The target is ribonuclease P subunit p25 from Anthozoa.

Target sequence: MENYTRLNSRPVVEDPKEPWDIYVGNGSKVKAVISKALKILEESGEKVVLIGFGPTLNKTITCVEIIKRKKQDLHQNNKLFYKKMEDTWVPNQEGLDRLTVTRNVPAIKIVLSKTPLDENEPG

Starting binder: MSKFDFESESPEELIEYLDYLGDEFEASAENGGASPAELERIIDRLEEVAANMLDEDEDEFLDYFD

Predicted complex (target, then binder):
């Protein structure tokens, strides 16, 4: 893609958001993520799900470990997956067409639950 | 391979290791050739490092990511 410039990136399929889902992005504040997760677990929720991707995986895992320090007896299940992203590239030269390229971005889904988890149980 | 000795490491050293492991994960995954087992191994190391953070060092870890 040396003769092209990336215009944007977007997910090929947008996953539905659930009330217990917490997406950890580059701009997410760790203290806010932890507070939100603990609030869900304390007030009404049986579980929370933290979702991180490539650049935020270490942040996501750190959040999870801190949550587990503050709330005892949580069960954890990790699932690695790839999020399919679509990049649109525009040529640096006139006369060339745009390119659409898909790539797989590594992601992790970490479930923290008050009750034991079954790896095969529907989420 | 062997577990890292976390009891003697400073919070700065643990944070550097988290950063290193995160970069390794991205490089392995972005090359498209890493097996699920390789990626899981890196995740397990990340979890181990984060789990060995001392309570007194928590604010330093939070400040690093914020």
């Amino acid at each position: 893609m040396e003769n092209y410039t990336r215009l944007n990136s977007r997910p090929v399929v947008e996953d539905p958001k659930e009330p217990w889902d917490i997406y950890v992005g580059n701009g997410s504040k760790v203290k806010a993520v932890i507070s939100k997760a603990l609030k869900i677990l304390e007030e009404s929720g049986e579980k929370v799900v933290l979702i991180g991707f490539g650049p935020t995986l270490n942040k996501t895992i750190t959040c999870v470990e801190i949550i587990k320090r503050k709330k005892q007896d949580l069960h954890q299940n990790n699932k690695l997956f790839y999020k399919k992203m679509e990049d649109t590239w525009v040529p640096n030269q006139e006369g060339l067409d745009r390119l659409t390229v898909t790539r797989n971005v590594p992601a992790i889904k970490i479930v923290l639950s008050k009750t034991p988890l079954d790896e095969n149980e529907p989420g | 391979m062997s577990k890292f000795d976390f009891e003697s490491e400073s919070p700065e050293e643990l944070i550097e290791y988290l950063d290193y492991l995160g970069d390794e994960f991205e490089a392995s995954a972005e090359n498209g050739g890493a097996s699920p087992a390789e990626l899981e191994r890196i995740i397990d190391r990340l979890e181990e490092v984060a789990a060995n953070m001392l309570d007194e060092d928590e604010d330093e870890f939070l400040d690093y990511f914020d």

All structures and outcomes here are computed predictions, and none has been tested by experiment.

Does the candidate with binder edits E26Q, A51M and D55E gain or lose affinity?

Prediction: It loses affinity. In the starting design, E26 rests against the target's G54 and P55, while A51's backbone hydrogen-bonds to the target's R69 and D55 forms a salt bridge with it. The candidate has no reliable pose, and no single edit can be blamed. The starting design remains the baseline.

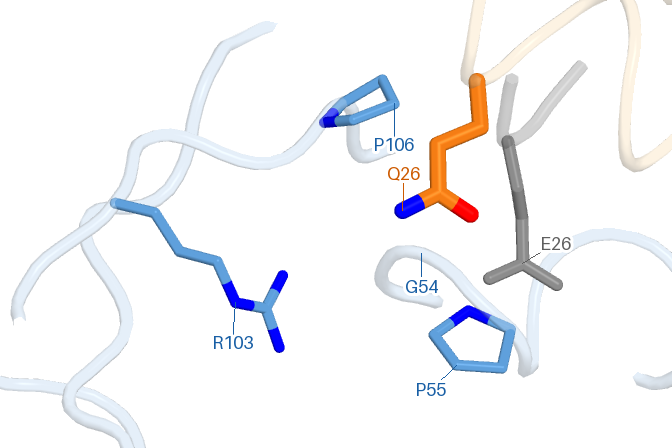
E26Q near target G54, P55, R103 and P106, with the old side chain gray, the new one orange and target residues blue. In every panel, a dashed line is a polar contact in that particular model; some don't hold up in repeat predictions, and the text doesn't count them.

E26L on its own: good idea or bad idea for binding?

Prediction: Good idea, affinity rises. In the binder's first helix, leucine keeps the contact with target G54 and gives up P55. That loop offers no charge to pair with glutamate, so a nonpolar side chain may sit there more comfortably. E26L joins the baseline.

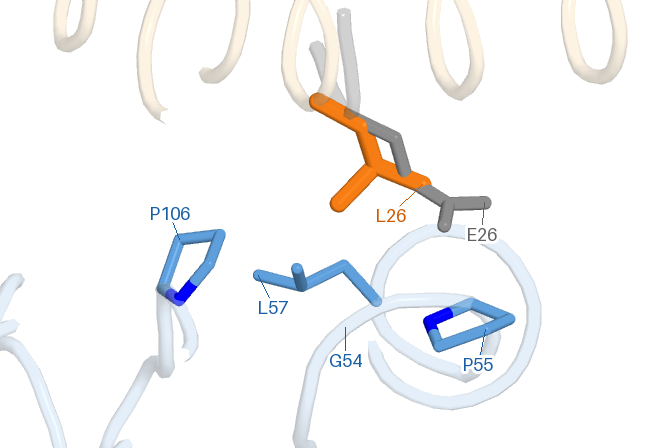
E26L near target G54, P55, L57 and P106.

Quick check on L26F: gain, loss or wash?

Prediction: Loss. Phenylalanine touches the target's P55 and P106 as well as G54, so the number of neighbors does not explain the result. The rigid ring may fit less well than leucine, which stays.

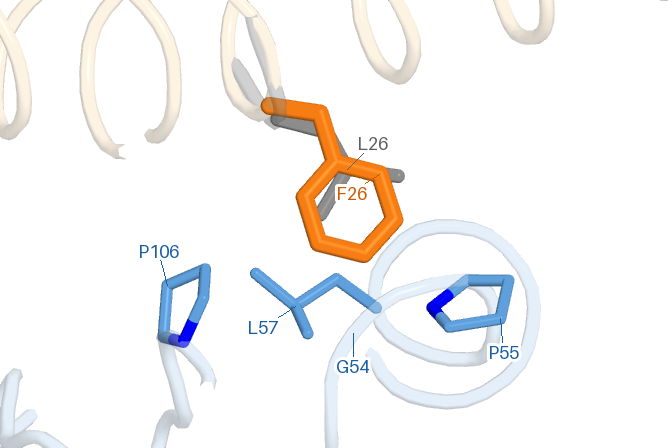
L26F near target G54, P55, L57 and P106.

Do E30M, L46Y and E47H together undermine what the baseline does well?

Prediction: Yes, badly. M30 strengthens a faint contact with target P106, and Y46 reaches target N58 as well as I61. H47 trades hydrogen bonds to the target's Q76 and N78 for one to E65. Farther along the second helix, binder L54 takes over contacts from A50 and M53. The cause cannot be isolated, and all three edits are dropped.

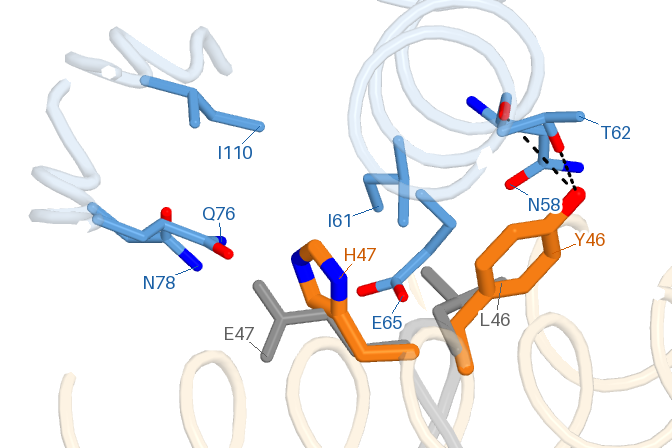
E47H and L46Y near target N58, I61, T62, E65, Q76 and N78.

Does A51P gain or lose affinity?

Prediction: It loses a great deal. Alanine's backbone hydrogen-bonds to target R69, whereas the proline candidate finds no dependable pose. Proline lacks the amide hydrogen a helix relies on, so it probably distorts the second helix. A51 stays.

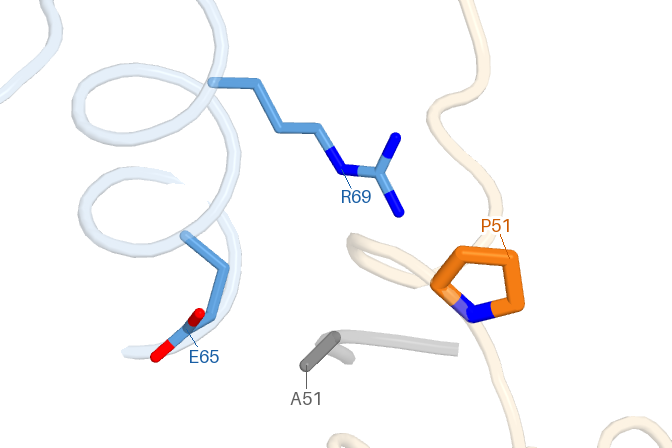
A51P near target E65 and R69, with the candidate laid onto the earlier design's pose.

Is E47R a good or a bad idea for binding?

Prediction: Bad idea; binding drops. Binder E47 lies against target I61 and hydrogen-bonds to Q76 and N78, despite the like charge of nearby E65. Arginine forms a salt bridge with E65, but loses those hydrogen bonds and brings its positive charge near the target's K68. That repulsion may offset the new pairing. E47 stays.

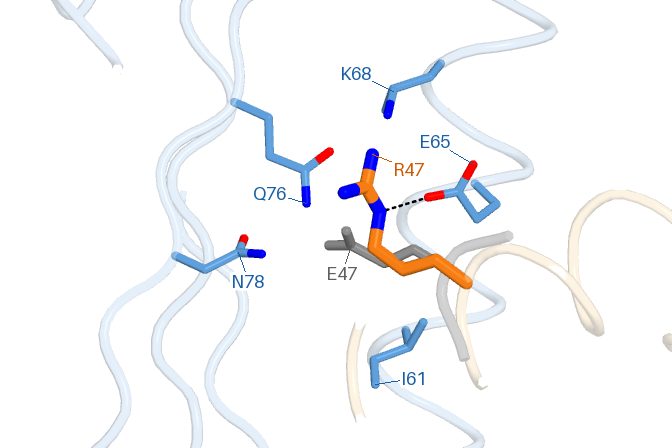
E47R near target I61, E65, K68, Q76 and N78.

E40Y, L46W and D66Q together: gain, loss or wash?

Prediction: A large loss. Y40 lies against target N78 and L80, bonding to the latter's backbone, and W46 adds hydrogen bonds to target N58 and T62. At the binder's tail, Q66 gives up aspartate's hold on target K29 and V30, while binder M53 loses I66 and R69. Bulky rings may shift the second helix, though the edits cannot be separated. None is kept.

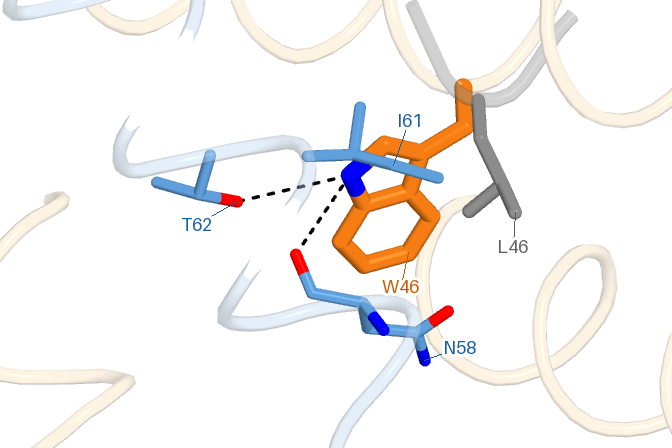
L46W near target N58, I61 and T62.

Does E47K undermine the baseline's binding?

Prediction: Yes, it does. Lysine touches the target's I61 and E65 but loses the bonds to Q76 and N78, and binder I43 slips off target I108. Like arginine, it sits close to target K68, again suggesting that positive charge is unwelcome here. The baseline stands.

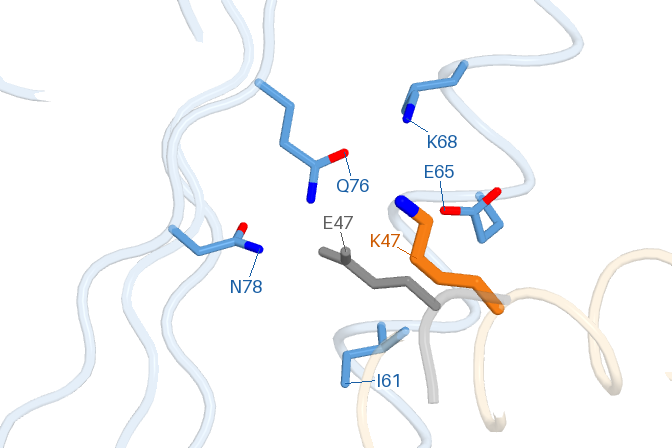
E47K near target I61, E65, K68, Q76 and N78.

Does the candidate with L26R, E47D and D66L gain or lose affinity?

Prediction: It loses heavily. The edits put a charge where leucine meets target G54, shorten the side chain that reaches Q76 and N78, and make the tail residue beside K29 and V30 nonpolar. With no trustworthy pose, their effects cannot be traced, and all are discarded.

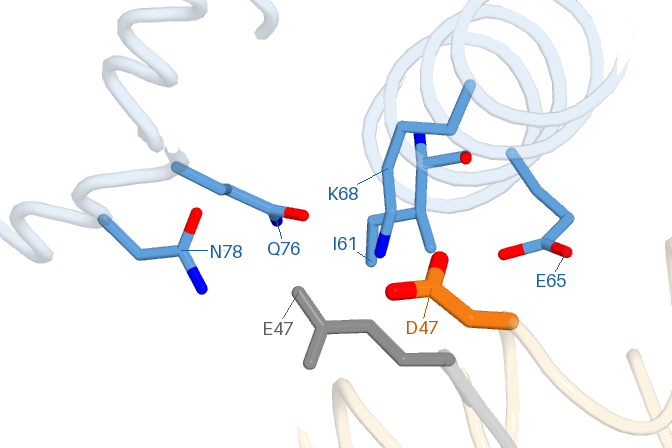
E47D near target I61, E65, K68, Q76 and N78.

G22Q, L46I and D66N: good idea or bad idea?

Prediction: Good idea, affinity rises. Binder G22 has no steady contact, but glutamine nestles against the target's P55, L57 and N58, hydrogen-bonding to all three backbones and to N58's side chain. I46 adds target L57 to its contact with I61, while N66 lets go of K29 and V30. Glutamine's amide suits the exposed backbone at the start of a target helix and plausibly helps, although it is not tested alone. All three edits enter the baseline.

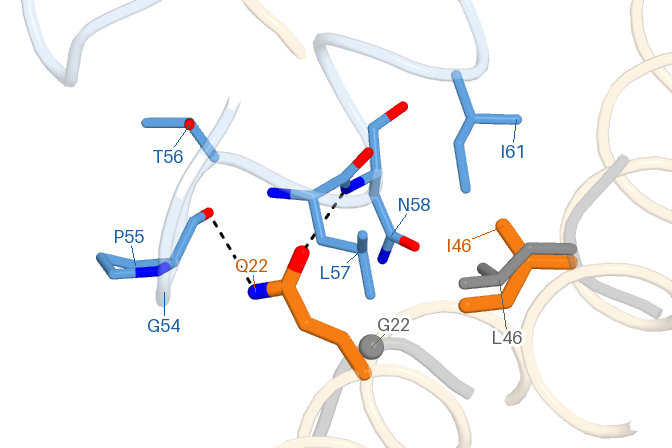
G22Q and L46I near target G54, P55, T56, L57, N58 and I61.

What about L18N, F25L and L26T: gain, loss or wash?

Prediction: A large loss. N18 hydrogen-bonds to target N58, as L18's backbone does. At position 25, leucine keeps target L57 but loses phenylalanine's contacts with L80 and P106. T26 makes no lasting contact, and binder Q22 loses its bonds to the P55 and L57 backbones. Smaller side chains may leave this nonpolar patch underfilled. The baseline is unchanged.

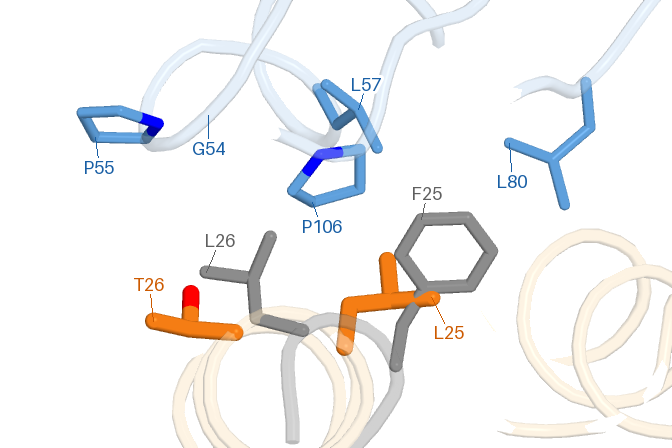
F25L and L26T near target G54, P55, L57, L80 and P106.

Does A27R undermine the baseline?

Prediction: No, it keeps pace. Neither alanine nor arginine steadily touches the target from this spot on the first helix, which probably explains the tolerance. A27 stays.

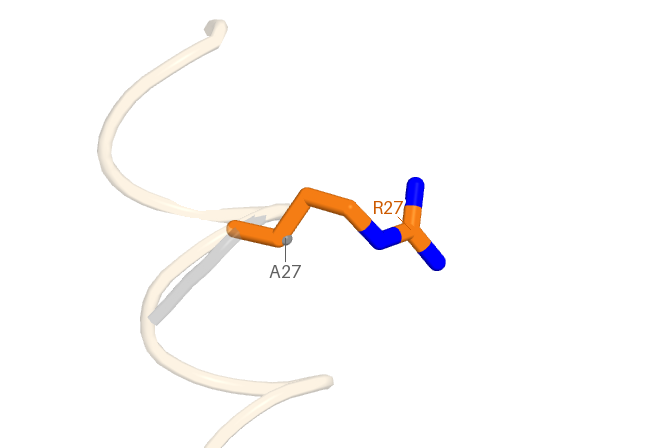
A27R, with no target residue close enough to be drawn.

Does E47Y gain or lose affinity?

Prediction: Neither; affinity is about the same. Tyrosine keeps the contact with target I61, shedding both the bonds to Q76 and N78 and the repulsion from E65. These changes may cancel. The bonds thus look dispensable in this baseline, which points toward charge as the trouble with arginine and lysine. E47 stays.

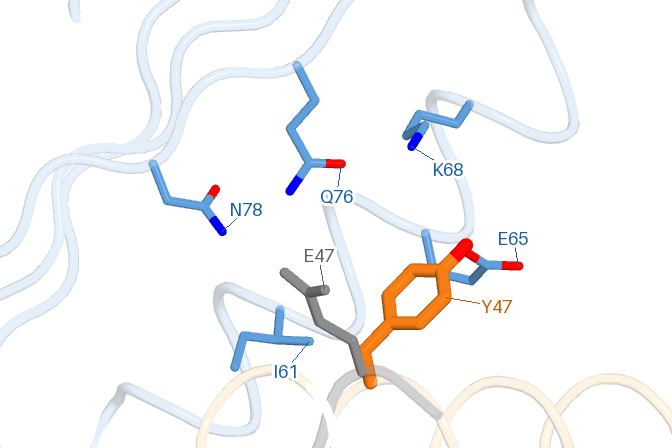
E47Y near target I61, E65, K68, Q76 and N78.

Is L54D a good or a bad idea for binding?

Prediction: Neither, really; binding holds steady. Binder L54 lies against the target's E65, I66 and R69, whereas aspartate only grazes R69. Binder A50 and M53 pick up E65 and I66, apparently compensating. The edit is not kept.

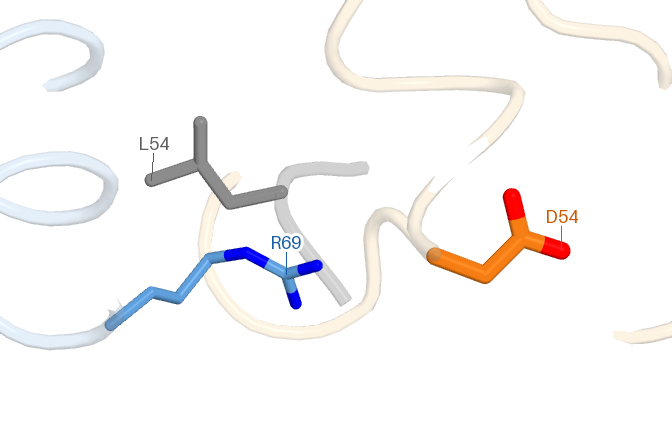
L54D near target R69, with the old binder laid onto the new pose.

P36E, L54I and F65M: gain, loss or wash?

Prediction: Gain. Binder position 36 only brushes target L80 either way. I54 keeps target E65 and I66 but leaves R69, which also loses its bond to A51's backbone. In the third helix, M65 retains target N58, K59 and T62 but releases V30. Binder L62 now meets V30 and K31, and binder E58 meets I66. Flexible methionine may let this helix settle better, but the credit belongs to the set, which becomes the baseline.

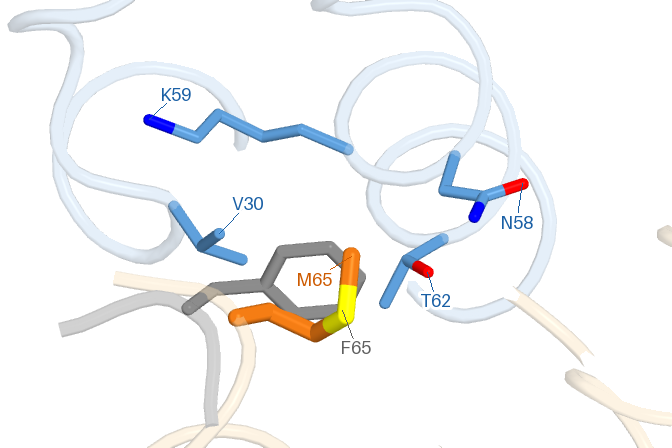
F65M near target V30, N58, K59 and T62.

Do F25I, L26R and N66D undermine the baseline?

Prediction: Yes, severely. In the baseline, F25 covers target L57 and L80, L26 meets G54, and N66 again holds K29 and the V30 backbone. The candidate has no credible pose. Since aspartate serves at position 66 in earlier baselines, suspicion falls on the lost ring and the added charge in the first helix. None of the edits is kept.

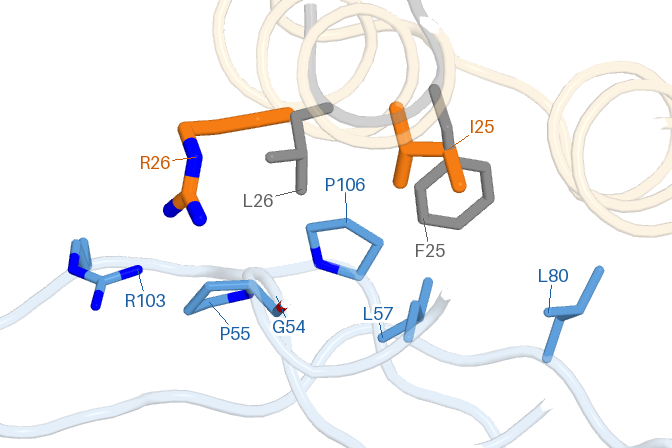
F25I and L26R near target G54, P55, L57, L80, R103 and P106.

The best design carries G22Q, E26L, P36E, L46I, L54I, F65M and D66N. It has a confidently modelled interface and is predicted to bind far better than the starting design.

Final binder: MSKFDFESESPEELIEYLDYLQDEFLASAENGGASEAELERIIDRIEEVAANMIDEDEDEFLDYMN

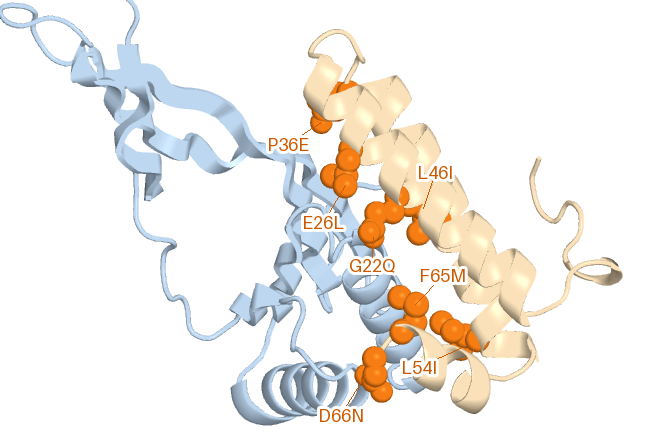
The final complex, with the target pale blue, the binder pale orange and side chains that differ from the start as orange spheres.

The predictions favor a binder that covers the target's L57, I61, L80 and I108 with nonpolar side chains, here F25, I43 and I46. They favor leucine at binder position 26, beside target G54, the only gain traced to a single edit. As parts of combined edits, they also favor glutamine at 22, bonding to the target's P55, L57 and N58, and methionine at 65, against N58, K59 and T62. Binder I54 and L62 extend the nonpolar cover to target I66 and V30, and acidic D55 pairs with R69. Position 47 accepts glutamate or tyrosine, and 27 and 54 allow some freedom.

The predictions disfavor positive charge at 47, phenylalanine at 26 and proline at 51. With less certainty, because other edits accompany them, they also disfavor large rings at 46, arginine at 26 and smaller replacements for F25.